Design review of a nanobody against a SprT-like family protein

An arginine on one of the target's helices stood out at this site, where it met the starting nanobody through both hydrogen bonds and a salt bridge. The target was a SprT-like family protein from the DPANN group, and the sequence used may be a single domain of it. Every structure and every verdict on binding here came from computation, with nothing measured in an experiment.

Target sequence: MKSKEILIKKELFQLSNELGLKYNPNWFNFIWIKKEQETLTEYLSDCKNPIYERYGKTLQERIKNLNKFYNSLDYQSCIKRYGGQVFNKKSISLLKKSMKKITNKEILKILDDLLIRIKKHNPRFNKIALLTETKREDELKILYYRVLRHEWIHILLDENKIRFKNWRYNEGLVIYFEAYLDNILSRLEKPLKREECSFNIECFKKAVYFKRFLGDKPEISRIRGLMRKVN

Starting nanobody: DVQLVESGGGLVQAGGSLGLSCAASGTDIRGDLMGWYRQAPGKQREMVATSLNEGYISYADSAKGRFTISRDNAKNTVYLQMNSLKPEDTAVYYCNYYELYGPRIAGEYWGQGTQVTVSS

Backbone model:
């Protein structure tokens, strides 16, 4: 376990105390995926792994069967779509929908068996974080911990039943809390820069809304009141 | 406008120490990624150290154990303390700032650089 994961848990513990939220450090788990191909090769080379044994007795057989899975996916779209997202029942359902473009039921079964293995090792585990390769991997790898914190704030809020039906509100609220934790709430009053992607623009608009609604000091009762109004 | 001004470069003997500073203006660096990069003549620019808030620090292998990155948020300044300097550390040192929204880079800014020369 890395010392930086402990720092994030400490930040979220302090946040939970300030807001009167339930906190359990065992909610926060992740699977590290630097490069999809490298991570899959590591799992496939584990010849004693019972999940992969059912799809081939040799490494070559396992690679062949799982390569059919990866050849049928839009690799870049999956990385962009699921990089940094929390794996929960919804995220796993979206991944399964992407895999339905694949005719091989055995590949889909491998992903279901992987989920079972994750739950077996962590009985309370319902969410995982998927980290993707960043631009300038060696120069910017520290940003992996910002991706992890972003996803773990989602988990903290969801475990406290703070969840909007419109997913943009959920993203906006997490961005607001990130700005609160980093003492940069003033940035939520400024126009977006030209380089901001269109996905972030809508989420940023919701973060600006939360800054206007909550000001500089979040109160959970106000957030819950808003949930009832807009949900 | 974001401005980054490096200072503290100069000539130092091998085995010596040097402290670099990077003062930022037009932004609040708290919560953003700050870093030191260097470029020796005829070589590509390389990362030396990066800092993402207190407690989130990364070093290049060549810098570990000799260099320390730190921040003073009140002065909006990031530092690089360089100890046990070697002639191989001779380069132009650049301050770098990435403005962040969550894990995304919204802006990338560089200082003009400061020369560090380590004599044998």
């Amino acid at each position: 376990m890395k010392s930086k994961e402990i720092l994030i848990k400490k930040e979220l513990f302090q946040l939970s105390n300030e807001l009167g939220l339930k906190y359990n450090p065992n909610w926060f788990n992740f699977i590290w995926i630097k490069k999809e191909q490298e991570t899959l090769t590591e799992y496939l080379s584990d010849c004693k792994n019972p999940i992969y044994e059912r799809y081939g007795k040799t490494l070559q057989e396992r690679i062949k069967n799982l390569n059919k899975f990866y050849n049928s996916l839009d690799y870049q779209s999956c990385i962009k779509r699921y990089g940094g997202q929390v794996f929960n029942k919804k995220s796993i359902s979206l991944l399964k929908k992407s895999m339905k473009k694949i005719t091989n039921k055995e590949i889909l079964k491998i992903l279901d068996d992987l989920l079972i293995r994750i739950k077996k090792h962590n009985p309370r585990f319902n969410k995982i974080a998927l980290l993707t390769e960043t631009k300038r991997e060696d120069e910017l790898k520290i940003l992996y911990y910002r991706v992890l914190r972003h996803e773990w704030i989602h988990i903290l809020l969801d475990e406290n039943k703070i969840r909007f039906k419109n997913w943009r509100y959920n993203e906006g609220l997490v961005i607001y809390f990130e700005a609160y934790l980093d003492n940069i709430l003033s940035r939520l009053e400024k126009p977006l820069k030209r380089e901001e992607c269109s996905f972030n623009i809508e989420c940023f608009k919701k973060a600006v809304y939360f800054k206007r609604f909550l000001g500089d000091k979040p109160e959970i009762s106000r957030i819950r009141g808003l949930m009832r109004k807009v949900n | 406008d974001v401005q980054l001004v490096e200072s503290g470069g100069g000539l130092v003997q091998a085995g010596g120490s040097l402290g670099l500073s990077c003062a930022a203006s037009g932004t609040d660096i708290r919560g953003d990624l700050m870093g030191w990069y260097r470029q020796a003549p005829g070589k590509q620019r390389e990362m030396v150290a990066t800092s993402l808030n207190e407690g989130y620090i990364s070093y290049a292998d060549s810098a570990k154990g000799r260099f320390t990155i730190s921040r003073d948020n009140a002065k909006n300044t990031v530092y690089l303390q360089m100890n046990s300097l070697k002639p191989e550390d001779t380069a132009v040192y650049y301050c770098n700032y990435y403005e962040l929204y969550g894990p995304r880079i919204a802006g990338e800014y560089w200082g003009q650089g400061t020369q560090v020369t380590v004599s044998s």

Residues are numbered sequentially along each chain, without an antibody scheme. The target's arginine, Arg187, was initially held by the binder's Asp28 and Asp32 in CDR1 and Tyr97 in CDR3. A hydrophobic patch formed by the target's Leu140, Ile142 and Leu143 received side chains from all three binder loops, while framework residues Tyr37 and Met47 rested against target Glu139. Each variant was made from the working design, meaning the best one up to that point, and compared with it.

1. N53Q in CDR2, with Y98W and P103E in CDR3, reduced predicted binding. The binder's Pro103 had rested against target Arg146, Val147 and His150, and its Tyr98 against target Leu140, while its Asn53 only grazed the surface. The variant could not be placed reliably, so its contacts were unknown. Exchanging a rigid proline for a flexible, charged glutamate may have unsettled the loop, but the replacements were not tested separately. The starting sequence remained the working design.

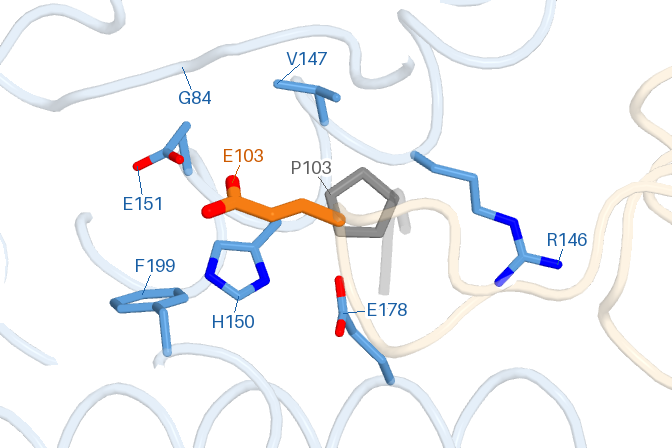
P103E is shown with the old side chain in gray, the new one in orange and target residues, including Arg146, Val147 and His150, in blue. Each close-up shows one of several predicted models, with close polar atoms joined by dashes; the text goes by what most predictions agree on, which may be fewer bonds.

2. Predicted binding improved greatly with E54G in CDR2 and Y101I in CDR3. The binder's Tyr101 had touched target Phe204, whereas Ile101 lay against Arg187 and Leu188 as well. Nearby, binder Glu99 gained packing and a salt bridge with target Arg187, and binder Leu100 gained a backbone hydrogen bond to it. Contacts from binder Arg30 to target Asn183 and from binder Tyr56 to target Leu7 were lost. The compact, branched isoleucine plausibly fitted this hydrophobic spot better and let the loop settle beside the arginine. Position 54 had no lasting contact in either form, though glycine could have helped through loop shape. Both replacements were carried forward.

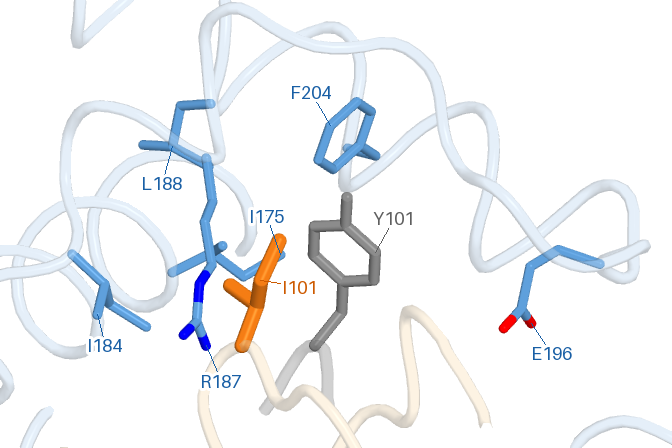
Y101I is shown among target residues including Arg187, Leu188 and Phe204.

3. L52F, alone in CDR2, improved predicted binding. Leucine had contacted the target's Ile142, Leu143 and Arg146, and phenylalanine kept Ile142 and Arg146. Elsewhere, binder Glu99 gained a salt bridge to target Lys190, and the backbone of binder Glu108 paired with that of target Lys193. The binder's Leu33 and Tyr37 lost their packing. An aromatic ring can lie well against an arginine, but these distant changes suggested that part of the benefit came from how the whole nanobody sat. Phe52 joined the working design.

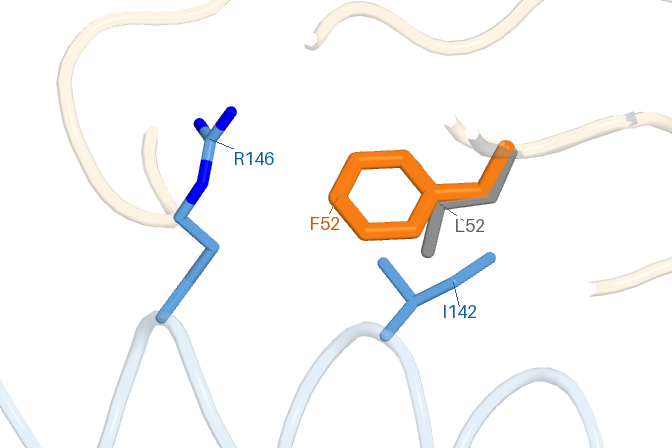
L52F is shown beside target Ile142 and Arg146, with the two designs superimposed.

4. The CDR3 replacement R104Y sharply reduced predicted binding. The binder's Arg104 had lain against target Tyr82, Ile175 and Phe204, hydrogen bonded to His150 and Asn200, and formed a salt bridge with Glu171. Tyrosine still packed there, against target Arg81, Ile175, Asn200 and Phe204, but made none of those polar interactions. The backbone bonds from binder Ala106 and Glu108 to target Lys193 also disappeared. This pocket appeared to favor a long side chain with a positive, hydrogen-donating tip, so Arg104 stayed.

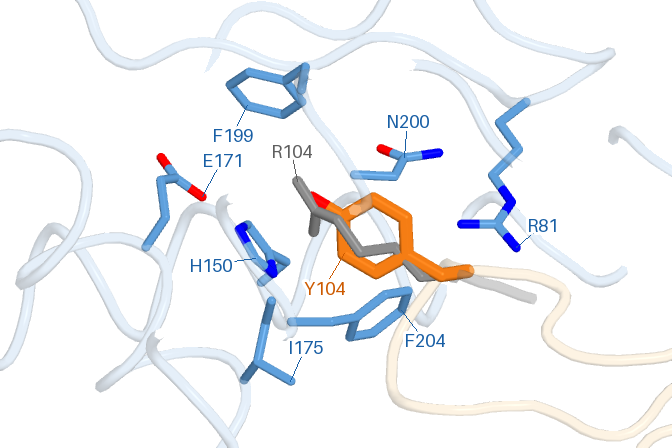
R104Y is shown with target residues including His150, Glu171, Ile175, Asn200 and Phe204.

5. Combining Y97T, Y98F and I105Y in CDR3 reduced predicted binding by a wide margin. The binder's Ile105 had made a backbone hydrogen bond to target Tyr82 and leaned on Arg194, while the two tyrosines only brushed target Arg187 and Arg194. No dependable model of the new complex emerged. A bulky ring at 105 may have fitted poorly, or the replacements at the base of CDR3 may have altered its support. None was kept.

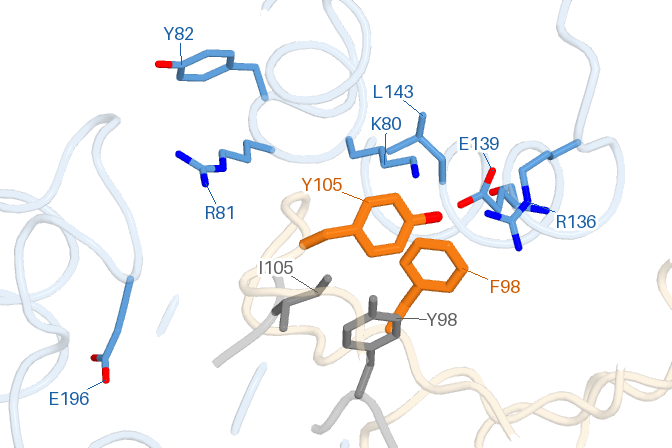
I105Y and Y98F are shown with target residues including Tyr82, Glu139 and Leu143.

6. A large reduction in predicted binding followed F52Q and N53D in CDR2, made with Y98E in CDR3. The binder's Phe52 had covered target Ile142 and Arg146, whereas its Asn53 and Tyr98 were at the fringe of the interface. The variant's position on the target was uncertain. Losing a hydrophobic side chain over Ile142 was a reasonable explanation, though the added negative charges could also have contributed.

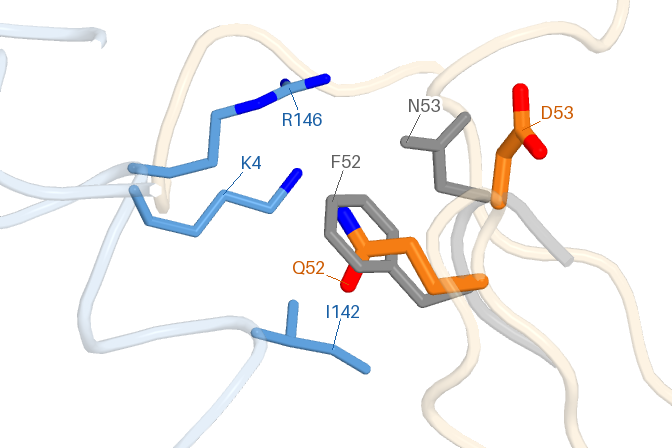
F52Q and N53D are shown near target Lys4, Ile142 and Arg146, with the two designs superimposed.

7. With A106L in CDR3, predicted binding was reduced. The alanine's backbone had hydrogen bonded to the backbone of target Lys193, and leucine exchanged this for packing against target Arg187 and Phe204. The binder's Gly31 and Gly102 lost their backbone bonds to target Arg146, and its Glu99 lost the salt bridge to target Lys190. In this setting, the added packing apparently did not repay the lost polar interactions, and the working design kept alanine.

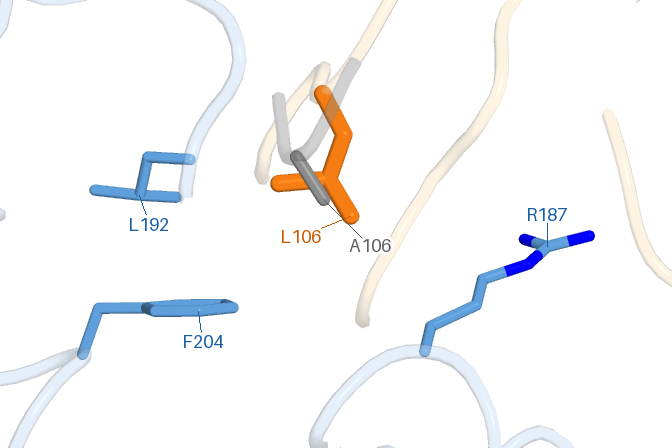
A106L is shown beside target Arg187, Leu192 and Phe204.

8. I57V in CDR2, together with L100D and I105F in CDR3, greatly reduced predicted binding. The binder's Leu100 and Ile105 had made backbone hydrogen bonds to target Arg187 and Tyr82, respectively, and its Ile57 scarcely reached target Asp138. The variant found no convincing placement. Backbone bonds depend on loop shape, which a new charge at 100 or a ring at 105 could have disturbed, but the cause remained unresolved.

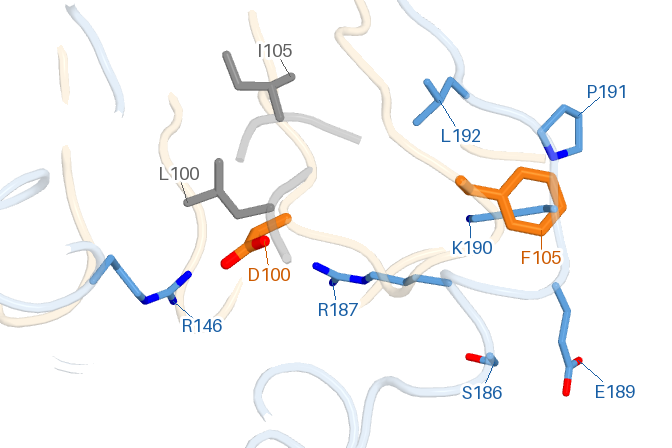
L100D and I105F are shown in an overlay of the two designs, with target residues including Arg146, Arg187 and Lys190.

9. On its own, E99H in CDR3 strongly reduced predicted binding. The binder's Glu99 had lain along target Arg187 and formed salt bridges with it and with Lys190. With histidine, the complex could no longer be modelled with confidence. Histidine is mostly neutral and cannot replace a carboxylate between basic side chains, so this single replacement pointed to a need for negative charge here.

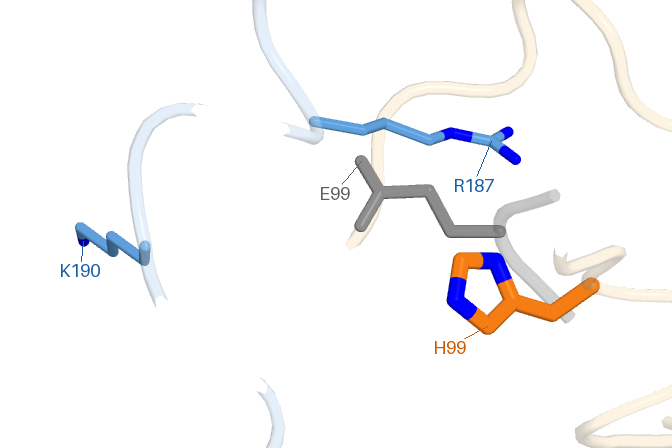
E99H is shown with target Arg187 and Lys190.

10. Predicted binding was much reduced by Y98E, G102W and P103V, all in CDR3. The binder's Gly102 had made a backbone hydrogen bond to target Arg146, and its Pro103 had nestled against target Tyr82, Arg146, Val147 and His150. Binder Tyr98 had only a glancing contact. The new contacts could not be established. Glycine and proline often define tight turns, and larger residues may have broken this one, although Y98E could not be excluded as a cause.

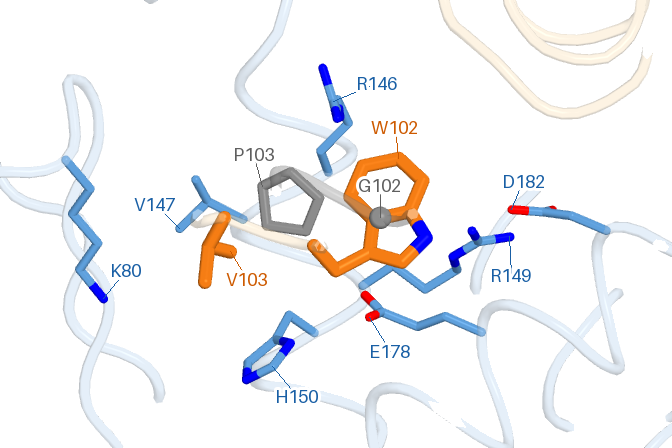
G102W and P103V are shown with target residues including Arg146, Val147 and His150.

11. I105L in CDR3 reduced predicted binding severely. Leucine preserved the packing against target Arg194, but the backbone hydrogen bond to target Tyr82 was lost. The two side chains are equal in size and differ in where they branch. Isoleucine branches next to the backbone and restricts its motion, so it may have held the loop in position for that bond. The working design retained Ile105.

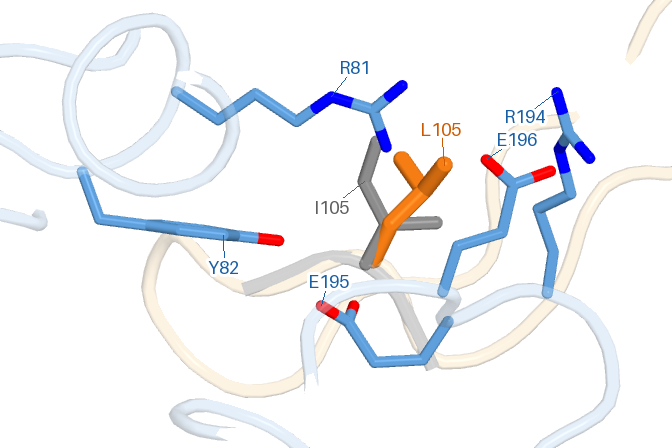
I105L is shown with target residues including Tyr82 and Arg194.

12. Pairing T27S in CDR1 with Y56K in CDR2 reduced predicted binding. The binder's Tyr56 had rested on target Lys141 and Tyr145, whereas lysine touched Ile142 instead. Serine lost the faint contact that binder Thr27 had with target Arg187. New contacts appeared, including a salt bridge from binder Asp1 to target Lys193, while binder Gly31 lost its bond to target Arg146. Removing a ring and placing a positive charge near a target lysine may both have been costly, but Y56K was not isolated.

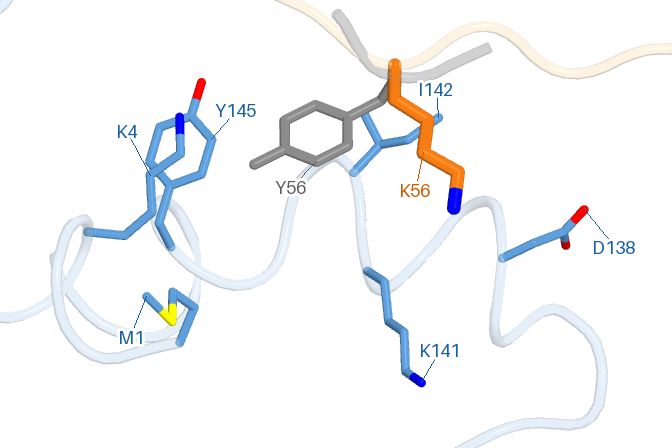
Y56K is shown with target residues including Lys141, Ile142 and Tyr145.

13. D28E in CDR1, with I105D and E108Y in CDR3, left predicted binding greatly reduced. The binder's Glu108 had packed and formed a salt bridge with target Arg194, besides its backbone bond to Lys193. Binder Ile105 had engaged target Tyr82 and Arg194, and binder Asp28 only skimmed target Arg187. The variant had no trustworthy bound arrangement. Losing Ile105 might have been enough, given the I105L result, and removing the charge at 108 may have added to the cost.

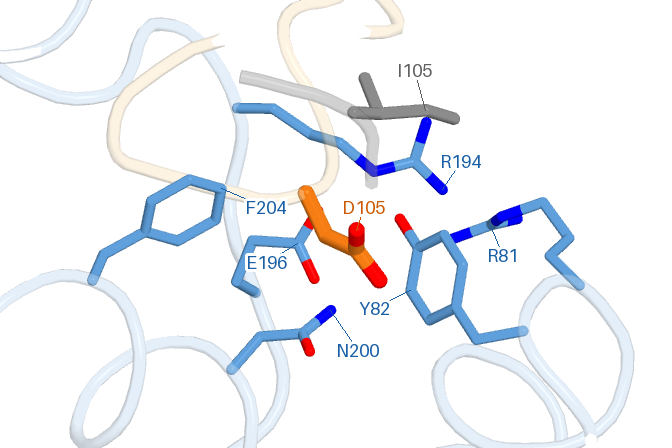
I105D is shown with the designs superimposed, among target residues including Tyr82, Arg194 and Glu196.

14. Predicted binding was reduced by Y56F in CDR2. The tyrosine had lain against target Lys141 and Tyr145, while phenylalanine moved to Asp138 and Ile142. The nanobody shifted, and its Arg104 lost contact with target Tyr82. A ring alone therefore seemed insufficient. The hydroxyl may have helped position it, although the working design showed no hydrogen bond there to explain the preference.

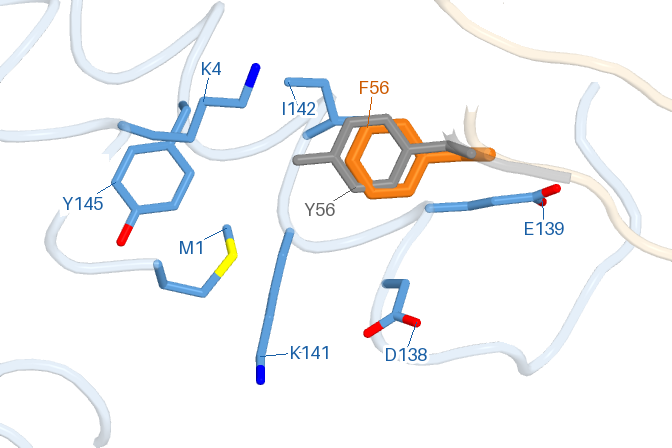
Y56F is shown with target residues including Asp138, Lys141, Ile142 and Tyr145.

15. L33P in CDR1, F52I in CDR2 and E108D in CDR3 together brought a steep reduction in predicted binding. The binder's Leu33 had lightly touched target Ile142, its Phe52 had covered Ile142 and Arg146, and its Glu108 had held target Lys193 and Arg194. No reliable placement was obtained. Proline could have distorted the backbone, isoleucine could have packed differently, and aspartate has less reach than glutamate, but these effects could not be separated.

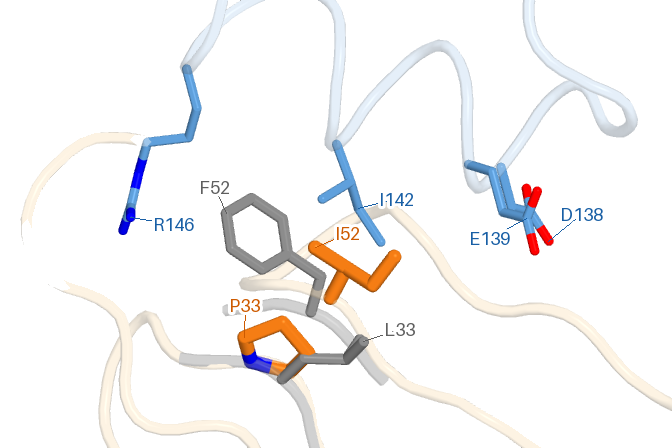
F52I and L33P are shown in an overlay of the designs, beside target Asp138, Glu139, Ile142 and Arg146.

16. Made together in CDR3, R104Y and A106L greatly reduced predicted binding. Of the arginine's former partners, binder Tyr104 kept only target Ile175. Binder Leu106 again exchanged the backbone bond to target Lys193 for packing against Arg187 and Phe204. The nanobody moved, losing its glycine backbone bonds to target Arg146 and the contact between its Ile105 and target Arg194. The extra hydrophobic contact evidently did not make up for the missing arginine.

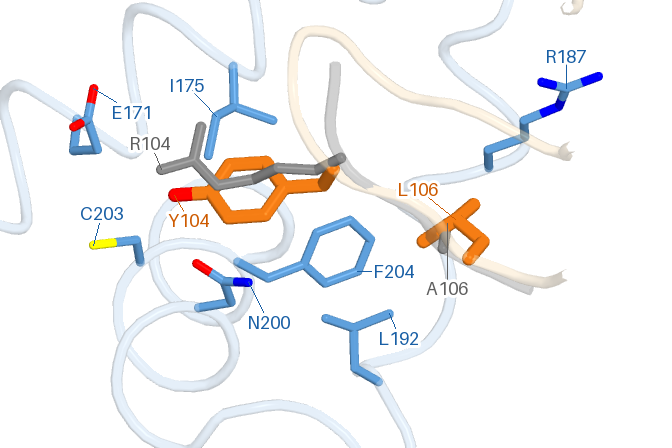
R104Y and A106L are shown with target residues including Glu171, Ile175, Arg187 and Phe204.

17. D32N in CDR1, F52L in CDR2 and A106L in CDR3 improved predicted binding. The nanobody shifted, and its Asn32 made a hydrogen bond to target Arg187 in place of the aspartate's salt bridge. Binder Leu52 regained target Leu143 alongside Ile142 and Arg146, while binder Leu106 gave up the bond to target Lys193 and only brushed Arg187 and Leu192. In CDR1, Gly31 moved its backbone bond from target Arg146 to Arg187, and Arg30 and Leu33 recovered packing against target Asn183 and Ile142, respectively. The links from binder Glu99 to target Lys190 and from binder Gly102 to target Arg146 were lost. Since leucine had been the less favored choice at both 52 and 106 when compared singly, the gain probably arose from D32N or from the combination. All three replacements were kept.

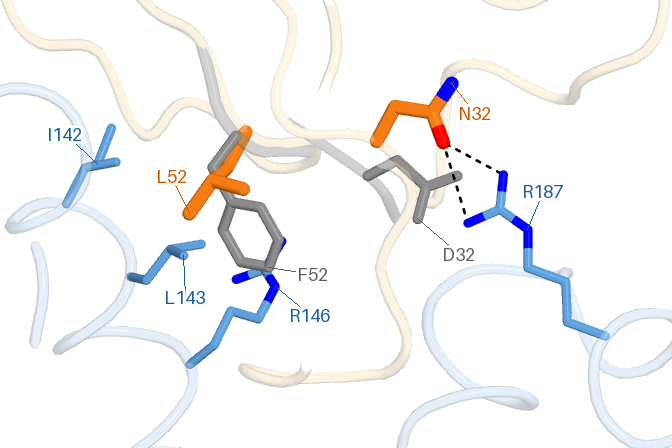
F52L and D32N are shown with target Ile142, Leu143, Arg146 and Arg187, with the two designs superimposed.

Variant 17 was the best design overall, with a confidently modelled interface and greatly improved predicted binding relative to the start. It carried D32N, E54G, Y101I and A106L, with position 52 back at its original leucine.

Final nanobody: DVQLVESGGGLVQAGGSLGLSCAASGTDIRGNLMGWYRQAPGKQREMVATSLNGGYISYADSAKGRFTISRDNAKNTVYLQMNSLKPEDTAVYYCNYYELIGPRILGEYWGQGTQVTVSS

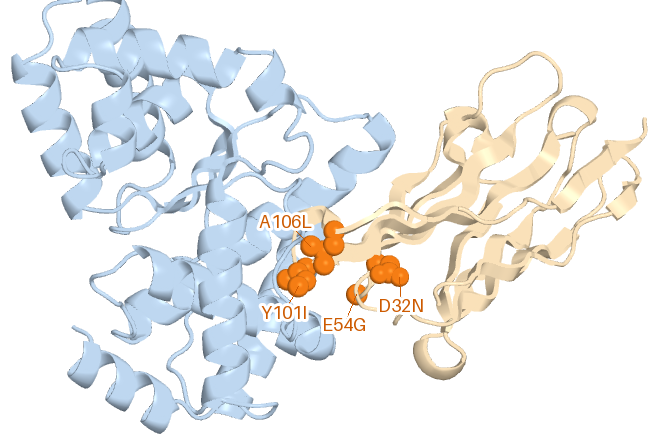
The whole final complex is shown with the target in pale blue, the binder in pale orange and the side chains that differ from the start as orange spheres.

The predictions favored a binder that surrounded the target's Arg187. In the final model, the binder's acidic Glu99 supplied the salt bridge, its Thr27 and Asn32 made hydrogen bonds, and its Asp28, Gly31 and Leu100 added backbone bonds. The compact, hydrophobic Ile101 of the binder sat against that arginine and the target's Leu188 and Phe204.

The target's patch of Leu140, Ile142 and Leu143 was suited by hydrophobic cover from binder positions 33, 52, 98, 100 and 105. Either leucine or phenylalanine served at 52, depending on the accompanying residues. Single replacements supported keeping Ile105 over leucine, Arg104 over tyrosine and Tyr56 over phenylalanine. In the final complex, binder Arg104 lay against target Tyr82 and Ile175 and bonded to Asn200, while binder Tyr56 combined packing against target Ile142 and Tyr145 with hydrogen bonds to Glu11 and the backbone of Ile8.

The predictions argued against removing the binder's charges at 99 and 104, and against assuming that a similar side chain would serve at 56 or 105. They also favored leaving its Gly102 and Pro103 in place, though that evidence came only from combined replacements. New packing was generally a poor trade when it cost established salt bridges or backbone bonds, unless, as in the final design, other polar contacts formed in their place.